# Designing a minibinder for a NUDIX domain-containing protein

The target is a NUDIX domain-containing protein from Phyllobacteriaceae.

Target sequence: MANAPIPAVSVVLRKGDAFLLVKRGRAPNLGLWAFPGGKVEAGESLEDAVRRELLEETGLSATDYRLLRMIPLVGDWGSFHLHVFSAVANGANPTAGDDAAEVGWFAVDAMEDLPATPSTIEVAREILGQGVSLTRHDTPAGCPS

Starting binder: PSLEDVKAYVKKYREEISAQQLQVIGLPVSKIAETGTKEQLKVFIDFIEFLIEKSGGKSPYLKHQREMLKKALNQ

A model of the two together, with the target as the first chain:
């Protein structure tokens, strides 16, 4: 019997044409770059989870959170519903913290040279209007950021 | 997962994966690296090498995943 998908969140922050990414400091996805985010904890709303993850991983706070989409990441060994938000950062410089090994701002062409999670690349391209659909559900899921 | 589960997973995706799917595929590399037997790791490394070749050697994601699995195999 399939388990219920694990809810997860991520947040897209922009500075000009660059996106804020963190390098994962532990499993799942150790060493991969992704948008700040993580699993939703018990009793936590999606927005509370994403605010918490952004602060823990980067030291930033943000305003104007808007849910952009949900990406179902379904695989044989686990599934997630990744809820992707956009937000506006409060202007502070990010500092890697908690489970993040590094943090930085990357333009999408620089992101393509990074070992980034597939969902990170897909979301960045869609936001910039580069024409990649995020509604595909026929691939095995990786772990969300 | 058992060794047979890993083999079945790899067989399914070798036969079904398109070039377009390579860009969005999420791989259970962290789980296999953390909990996999040496036999499971070898099967999955072979699969990742296949995916790297199919992508034309241009995927930093897949190369990273390969190195994580190789590190796990050597421990």
């Amino acid at each position: 019997m399939a388990n219920a998908p694990i809810p997860a969140v991520s947040v897209v922050l922009r500075k000009g044409d660059a996106f804020l990414l963190v390098k994962r400091g532990r499993a799942p996805n150790l060493g991969l770059w992704a948008f700040p985010g993580g699993k939703v904890e018990a009793g936590e709303s999606l927005e509370d989870a994403v605010r918490r993850e952004l602060l823990e991983e980067t030291g930033l706070s943000a305003t104007d959170y808007r849910l952009l989409r949900m990406i179902p990441l379904v695989g044989d060994w686990g599934s997630f519903h990744l809820h992707v938000f956009s937000a506006v950062a409060n202007g502070a410089n990010p500092t890697a913290g908690d489970d993040a090994a590094e943090v930085g701002w990357f333009a999408v062409d620089a992101m393509e040279d990074l070992p980034a999670t597939p969902s990170t690349i897909e979301v960045a391209r869609e936001i910039l209007g580069q024409g990649v659909s995020l509604t595909r559900h026929d691939t095995p899921a990786g772990c969300p950021s | 997962p058992s060794l047979e589960d890993v083999k079945a997973y790899v067989k399914k995706y070798r036969e079904e994966i398109s070039a377009q799917q390579l860009q969005v595929i999420g791989l259970p590399v962290s789980k296999i690296a953390e909990t996999g037997t040496k036999e499971q790791l070898k099967v999955f490394i072979d699969f990742i090498e296949f995916l790297i070749e199919k992508s034309g050697g241009k995927s930093p994601y897949l190369k990273h995943q390969r190195e994580m699995l190789k590190k796990a195999l050597n421990q």

All structures and binding effects here are computed, so treat them as plausible estimates rather than measurements.

## Candidate 1: K31Q

What happens when lysine in the binder's helix 2 becomes neutral glutamine?

Result: This is neither a better nor a poorer predicted binder, and the starting design stays. K31 lies against target W77, whereas glutamine only grazes it, apparently at little cost.

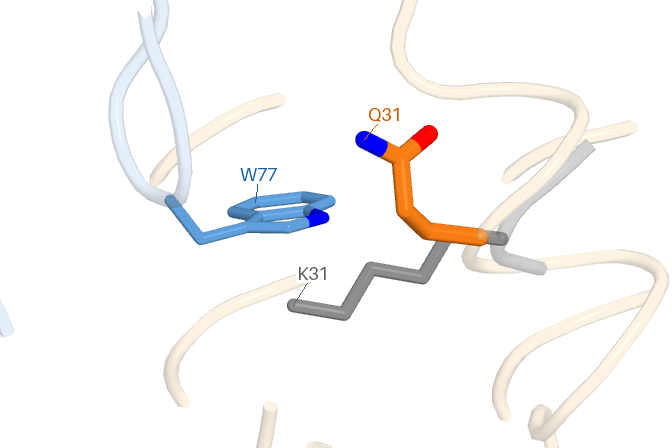
K31Q beside target W77, with the old side chain gray, the new one orange and target residues blue. Only one of the repeated predictions is pictured each time, with dashes for its possible hydrogen bonds; the text follows the consensus of the predictions, so the two can differ.

## Candidate 2: Q20N

Does shortening an amide side chain in helix 2 matter?

Result: Q20N is a better predicted binder and becomes the best design so far. Neither amide contacts the target steadily, but the binder shifts, bringing its V24 against target P118 and T135, and its P28 against target P140. The benefit is probably indirect.

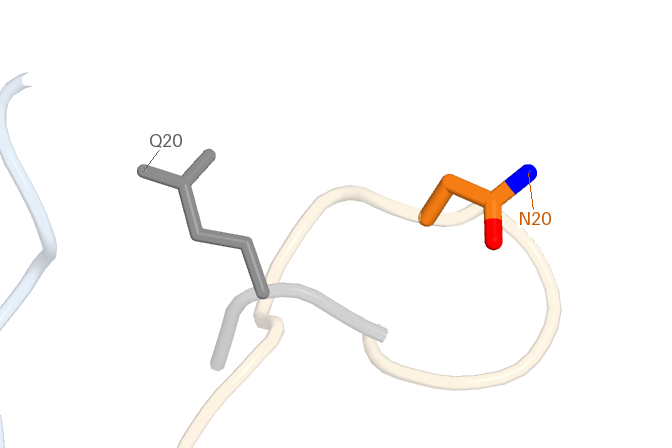
Q20N, with the old binder overlaid on the new pose.

## Candidate 3: Q23V, K31W, H64D

How do two substitutions in helix 2 combine with one in helix 4?

Result: They make a far poorer predicted binder, which cannot be placed reliably. Previously, Q23 brushed target R136, K31 met target W77, and H64 hydrogen-bonded to the target's L30 backbone while touching its G31, L32 and P115. Aspartate may be too short to replace histidine there, but no substitution is isolated.

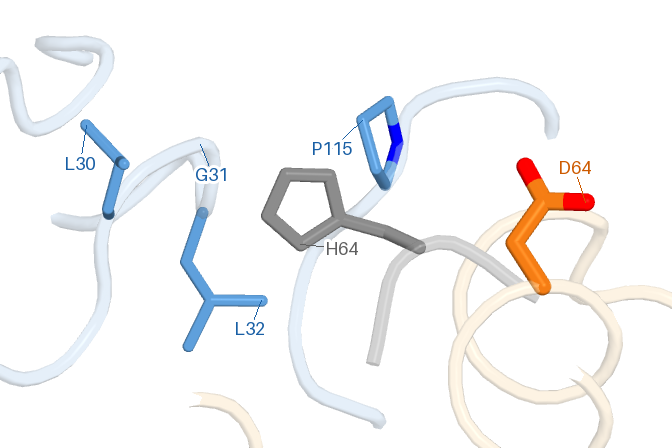
H64D with target L30, G31, L32 and P115.

## Candidate 4: P1A

Can alanine replace proline at the binder's N-terminus?

Result: The candidate is a poorer predicted binder and is dropped. Both residues touch target W77, so the contacts leave the decline unexplained.

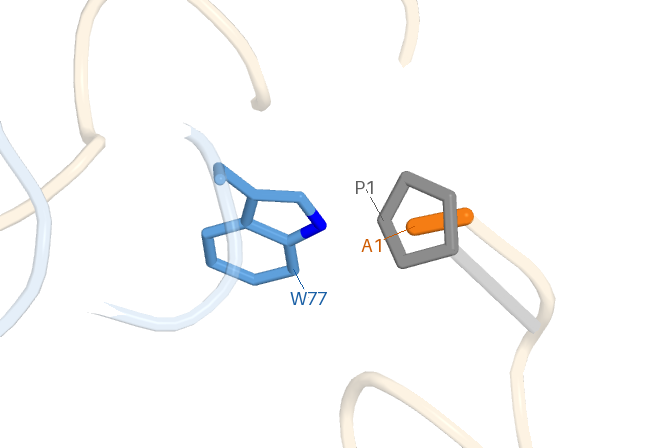
P1A beside target W77.

## Candidate 5: Y9F, L22A, Y61H

What follows from trimming side chains in helices 1, 2 and 4?

Result: A poorer predicted binder emerges, in a different pose. F9 keeps target W77 but trades target D76 and P140 for P72. A22 loses leucine's contact with target R136. H61 hydrogen-bonds to target R69, leaving the L32, T117 and P118 patch that tyrosine covered. Their individual effects cannot be separated.

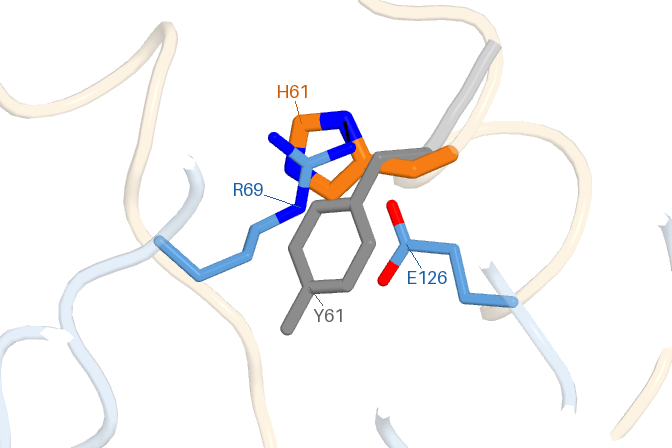
Y61H with target R69 and E126, the old binder overlaid on the new pose.

## Candidate 6: L22F

How does an aromatic ring fare in place of leucine in helix 2?

Result: L22F is a comparable predicted binder and is not kept. Position 22 leaves target R136, and the contacts gained with Q20N disappear, suggesting that these are dispensable.

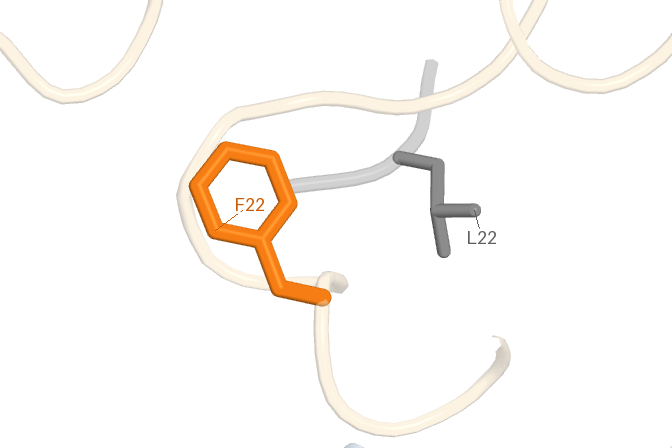
L22F, with the old binder overlaid on the new pose.

## Candidate 7: Y13L

What if a tyrosine in helix 1 becomes leucine?

Result: This is a much poorer predicted binder, with no dependable placement. Y13 has no steady target contact at this stage, so the contacts offer no explanation. Its ring might support the binder's fold.

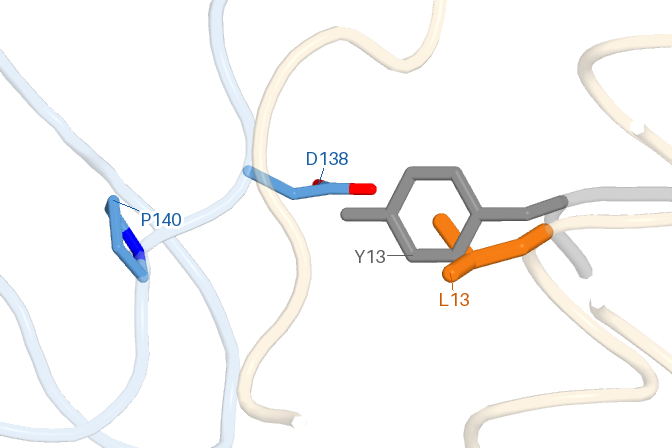
Y13L with target D138 and P140.

## Candidate 8: P60Y

What does exchanging proline for tyrosine do in helix 4?

Result: It gives a far poorer predicted binder whose position is uncertain. P60 nestles against target D113, L114 and P115. Tyrosine may crowd this spot, and it also removes proline's backbone constraint.

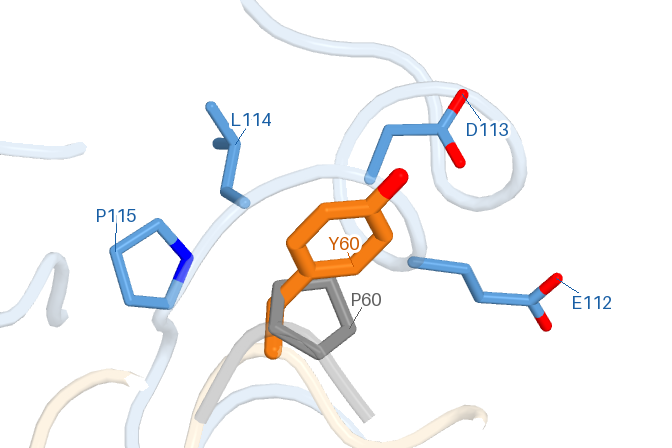
P60Y with target E112, D113, L114 and P115.

## Candidate 9: V24I

Does one extra carbon in helix 2 make a difference?

Result: As a predicted binder, V24I is about level with the Q20N design, which stays. Isoleucine gives up valine's contacts with target P118 and T135, while binder K12 gains a salt bridge to target D76. These changes may offset each other.

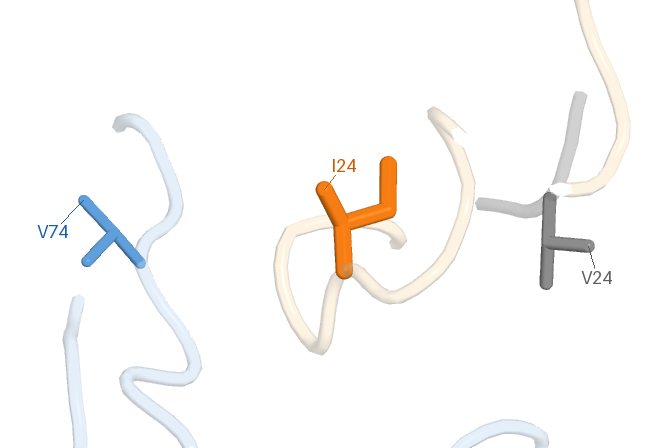
V24I with target V74, the old binder overlaid on the new pose.

## Candidate 10: V6L

How does helix 1 respond when valine grows to leucine?

Result: V6L is a poorer predicted binder and is set aside. Valine skims target W77, but leucine makes no steady contact. The pose shifts, taking binder Y9 off target W77 and binder V24 off target P118 and T135. Losing the aromatic contact may be the costlier change.

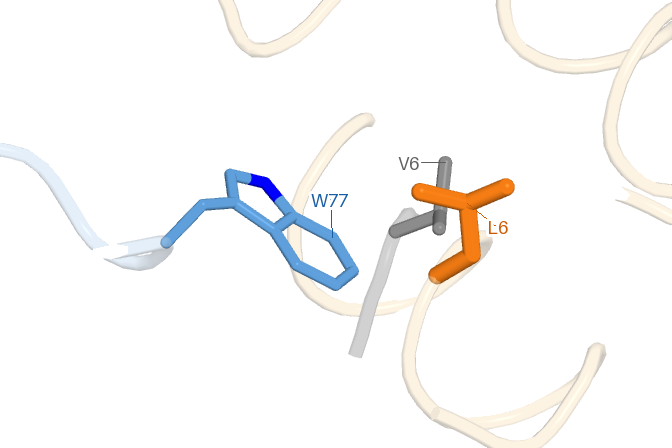
V6L beside target W77.

## Candidate 11: L22I, F44R, Y61K

What happens with isoleucine in helix 2 and positive charges in helices 3 and 4?

Result: The combination is a far poorer predicted binder, without a trustworthy pose. L22 had touched target R136, and Y61 had covered target L32, T117 and P118. Lysine may suit that largely nonpolar patch badly. F44 had no steady target contact, but arginine there could disturb the fold. Any of the substitutions may contribute.

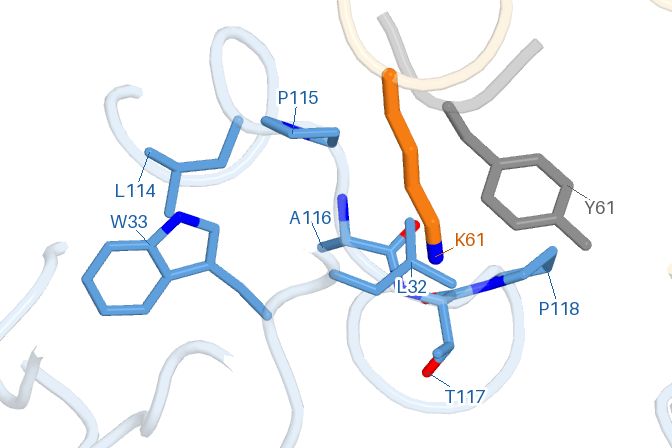
Y61K overlaid on the earlier pose, with target L32, W33 and L114 through P118.

## Candidate 12: Q23E

What does turning an amide into a carboxylate do in helix 2?

Result: Q23E is a far better predicted binder and becomes the best design so far. Glutamine only brushed target R136. In a shifted pose, glutamate rests against target L73, T117, P118 and S119, hydrogen-bonding to both the backbone and side chain of S119. A carboxylate is a strong hydrogen-bond acceptor, which plausibly anchors the helix here.

Binder K12 also forms a salt bridge with target D76, and binder N20 hydrogen-bonds to the target's P72 backbone. The contacts that first came with Q20N are lost.

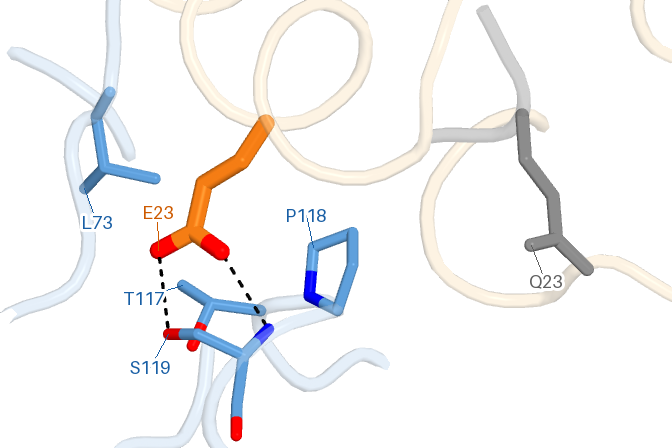
Q23E with target L73, T117, P118 and S119, the old binder overlaid on the new pose.

## Candidate 13: A19S, G26P, K31M

How do serine, proline and methionine fare together in helix 2?

Result: They yield a better predicted binder, and all are carried forward. S19 loses alanine's light contact with target P118. Where glycine grazed target P28 and N29, proline fits against target P28 and L32. M31 keeps lysine's contact with target W77, without the charge. Some contacts lapse, including binder V6 with target W77. Added nonpolar contact could explain the gain, though no single substitution can be credited.

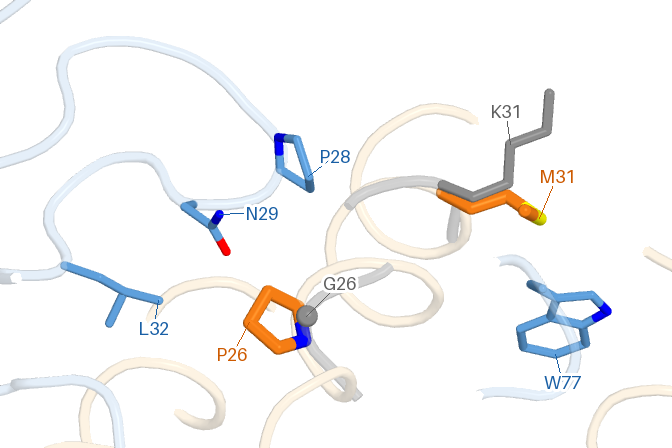
G26P and K31M with target P28, N29, L32 and W77.

## Candidate 14: L22E

What about a second glutamate, next to binder E23?

Result: This makes a much poorer predicted binder and is discarded. Leucine lightly touched target P118, while glutamate finds no steady partner. The binder shifts, and although its S30 gains a hydrogen bond to the target's N29 backbone, its Y13 and N20 lose theirs to target D76 and P72. Since phenylalanine was tolerated earlier, position 22 may need hydrophobic character.

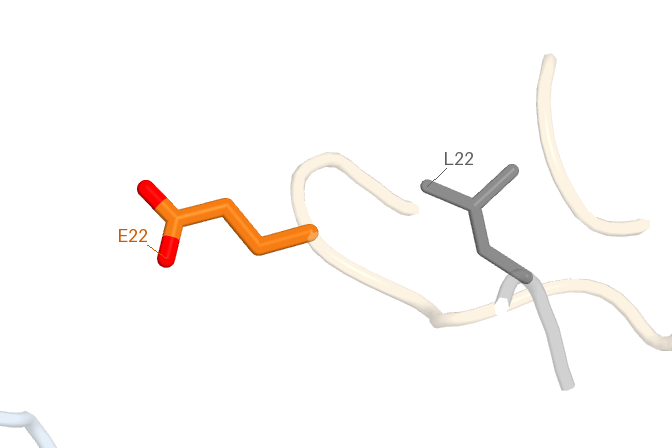
L22E, with the old binder overlaid on the new pose.

## Candidate 15: Y9W, Y13N, E23R

What comes of replacing two helix 1 tyrosines and reversing a charge in helix 2?

Result: The candidate is a far poorer predicted binder and is not kept. W9 retains tyrosine's contacts with target D76 and W77, but N13 loses the hydrogen bond to D76. R23, unable to mimic glutamate as an acceptor, leaves target S119. The shifted pose also breaks binder K12's salt bridge and N20's hydrogen bond. These polar losses probably matter, but the blame cannot be divided.

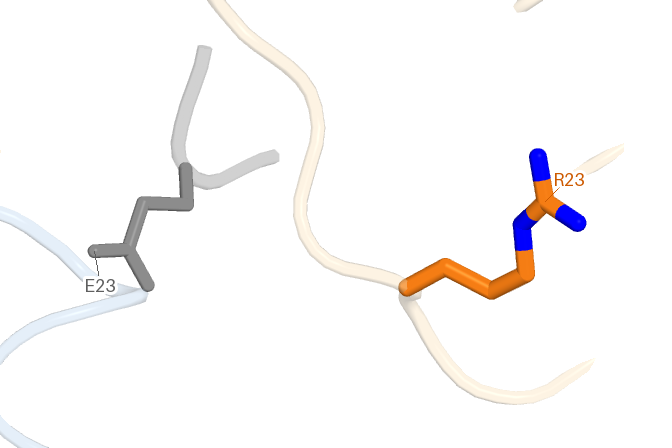
E23R, with the old binder overlaid on the new pose.

## Candidate 16: Y61W

How does a larger aromatic ring fare in helix 4?

Result: Y61W is a much poorer predicted binder, with no reliable binding position. Tyrosine fits against target L32, T117 and P118, where tryptophan may be too bulky. Histidine and lysine also fared poorly, albeit alongside other substitutions, suggesting a preference for tyrosine's shape.

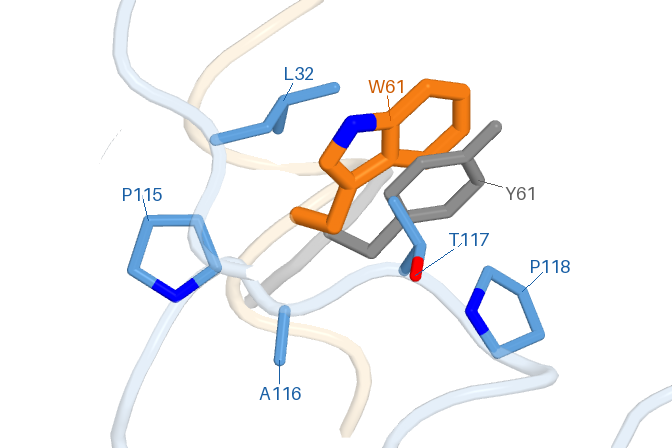
Y61W overlaid on the earlier pose, with target L32 and P115 through P118.

## Candidate 17: I17V

Does removing one carbon from a binder loop matter?

Result: A poorer predicted binder results, so isoleucine stays. Neither residue contacts the target steadily. Binder N20 gains contact with target L73 while binder E23 loses target P118, hinting that the loop helps position helix 2.

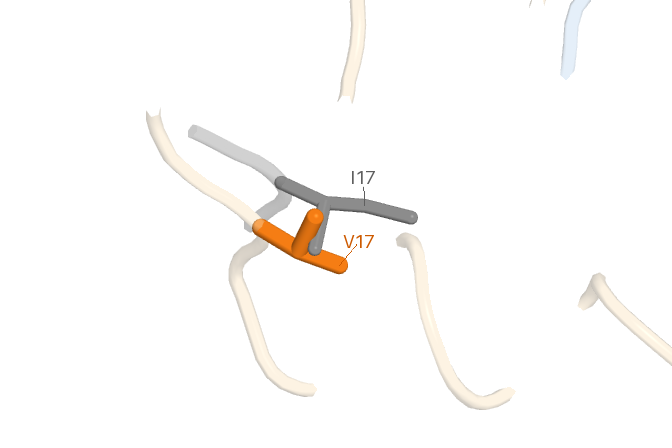
I17V in the binder's loop.

## The final design

Candidate 13 is the best overall, carrying A19S, Q20N, Q23E, G26P and K31M. It is a far better predicted binder than the start, and its interface is modelled with confidence.

Final binder: PSLEDVKAYVKKYREEISSNQLEVIPLPVSMIAETGTKEQLKVFIDFIEFLIEKSGGKSPYLKHQREMLKKALNQ

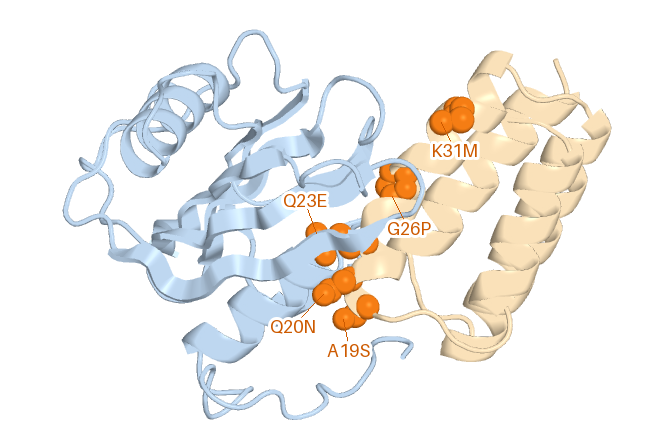
The final complex, with the target pale blue, the binder pale orange and side chains that differ from the start as orange spheres.

## What this target wants

The predictions favor a glutamate at binder position 23 to accept hydrogen bonds from target S119. Further polar links come from binder N20 to the target's P72 backbone, and from binder K12 and Y13 to target D76.

The favored design meets target W77 with an aromatic Y9 and nonpolar P28 and M31. Binder V24 covers target L73, L27 covers target P28, G78 and F80, and P26 adjoins target P28 and L32. In helix 4, compact P60 sits against target D113 to P115, and Y61 against target L32, T117 and P118. Binder H64 hydrogen-bonds to the backbone of target L30, which binder M68 also touches.

The predictions disfavor bulkier residues at binder positions 6, 60 and 61, a negative charge at 22, and the substitutions P1A, Y13L and I17V, even though some of these positions hardly touch the target.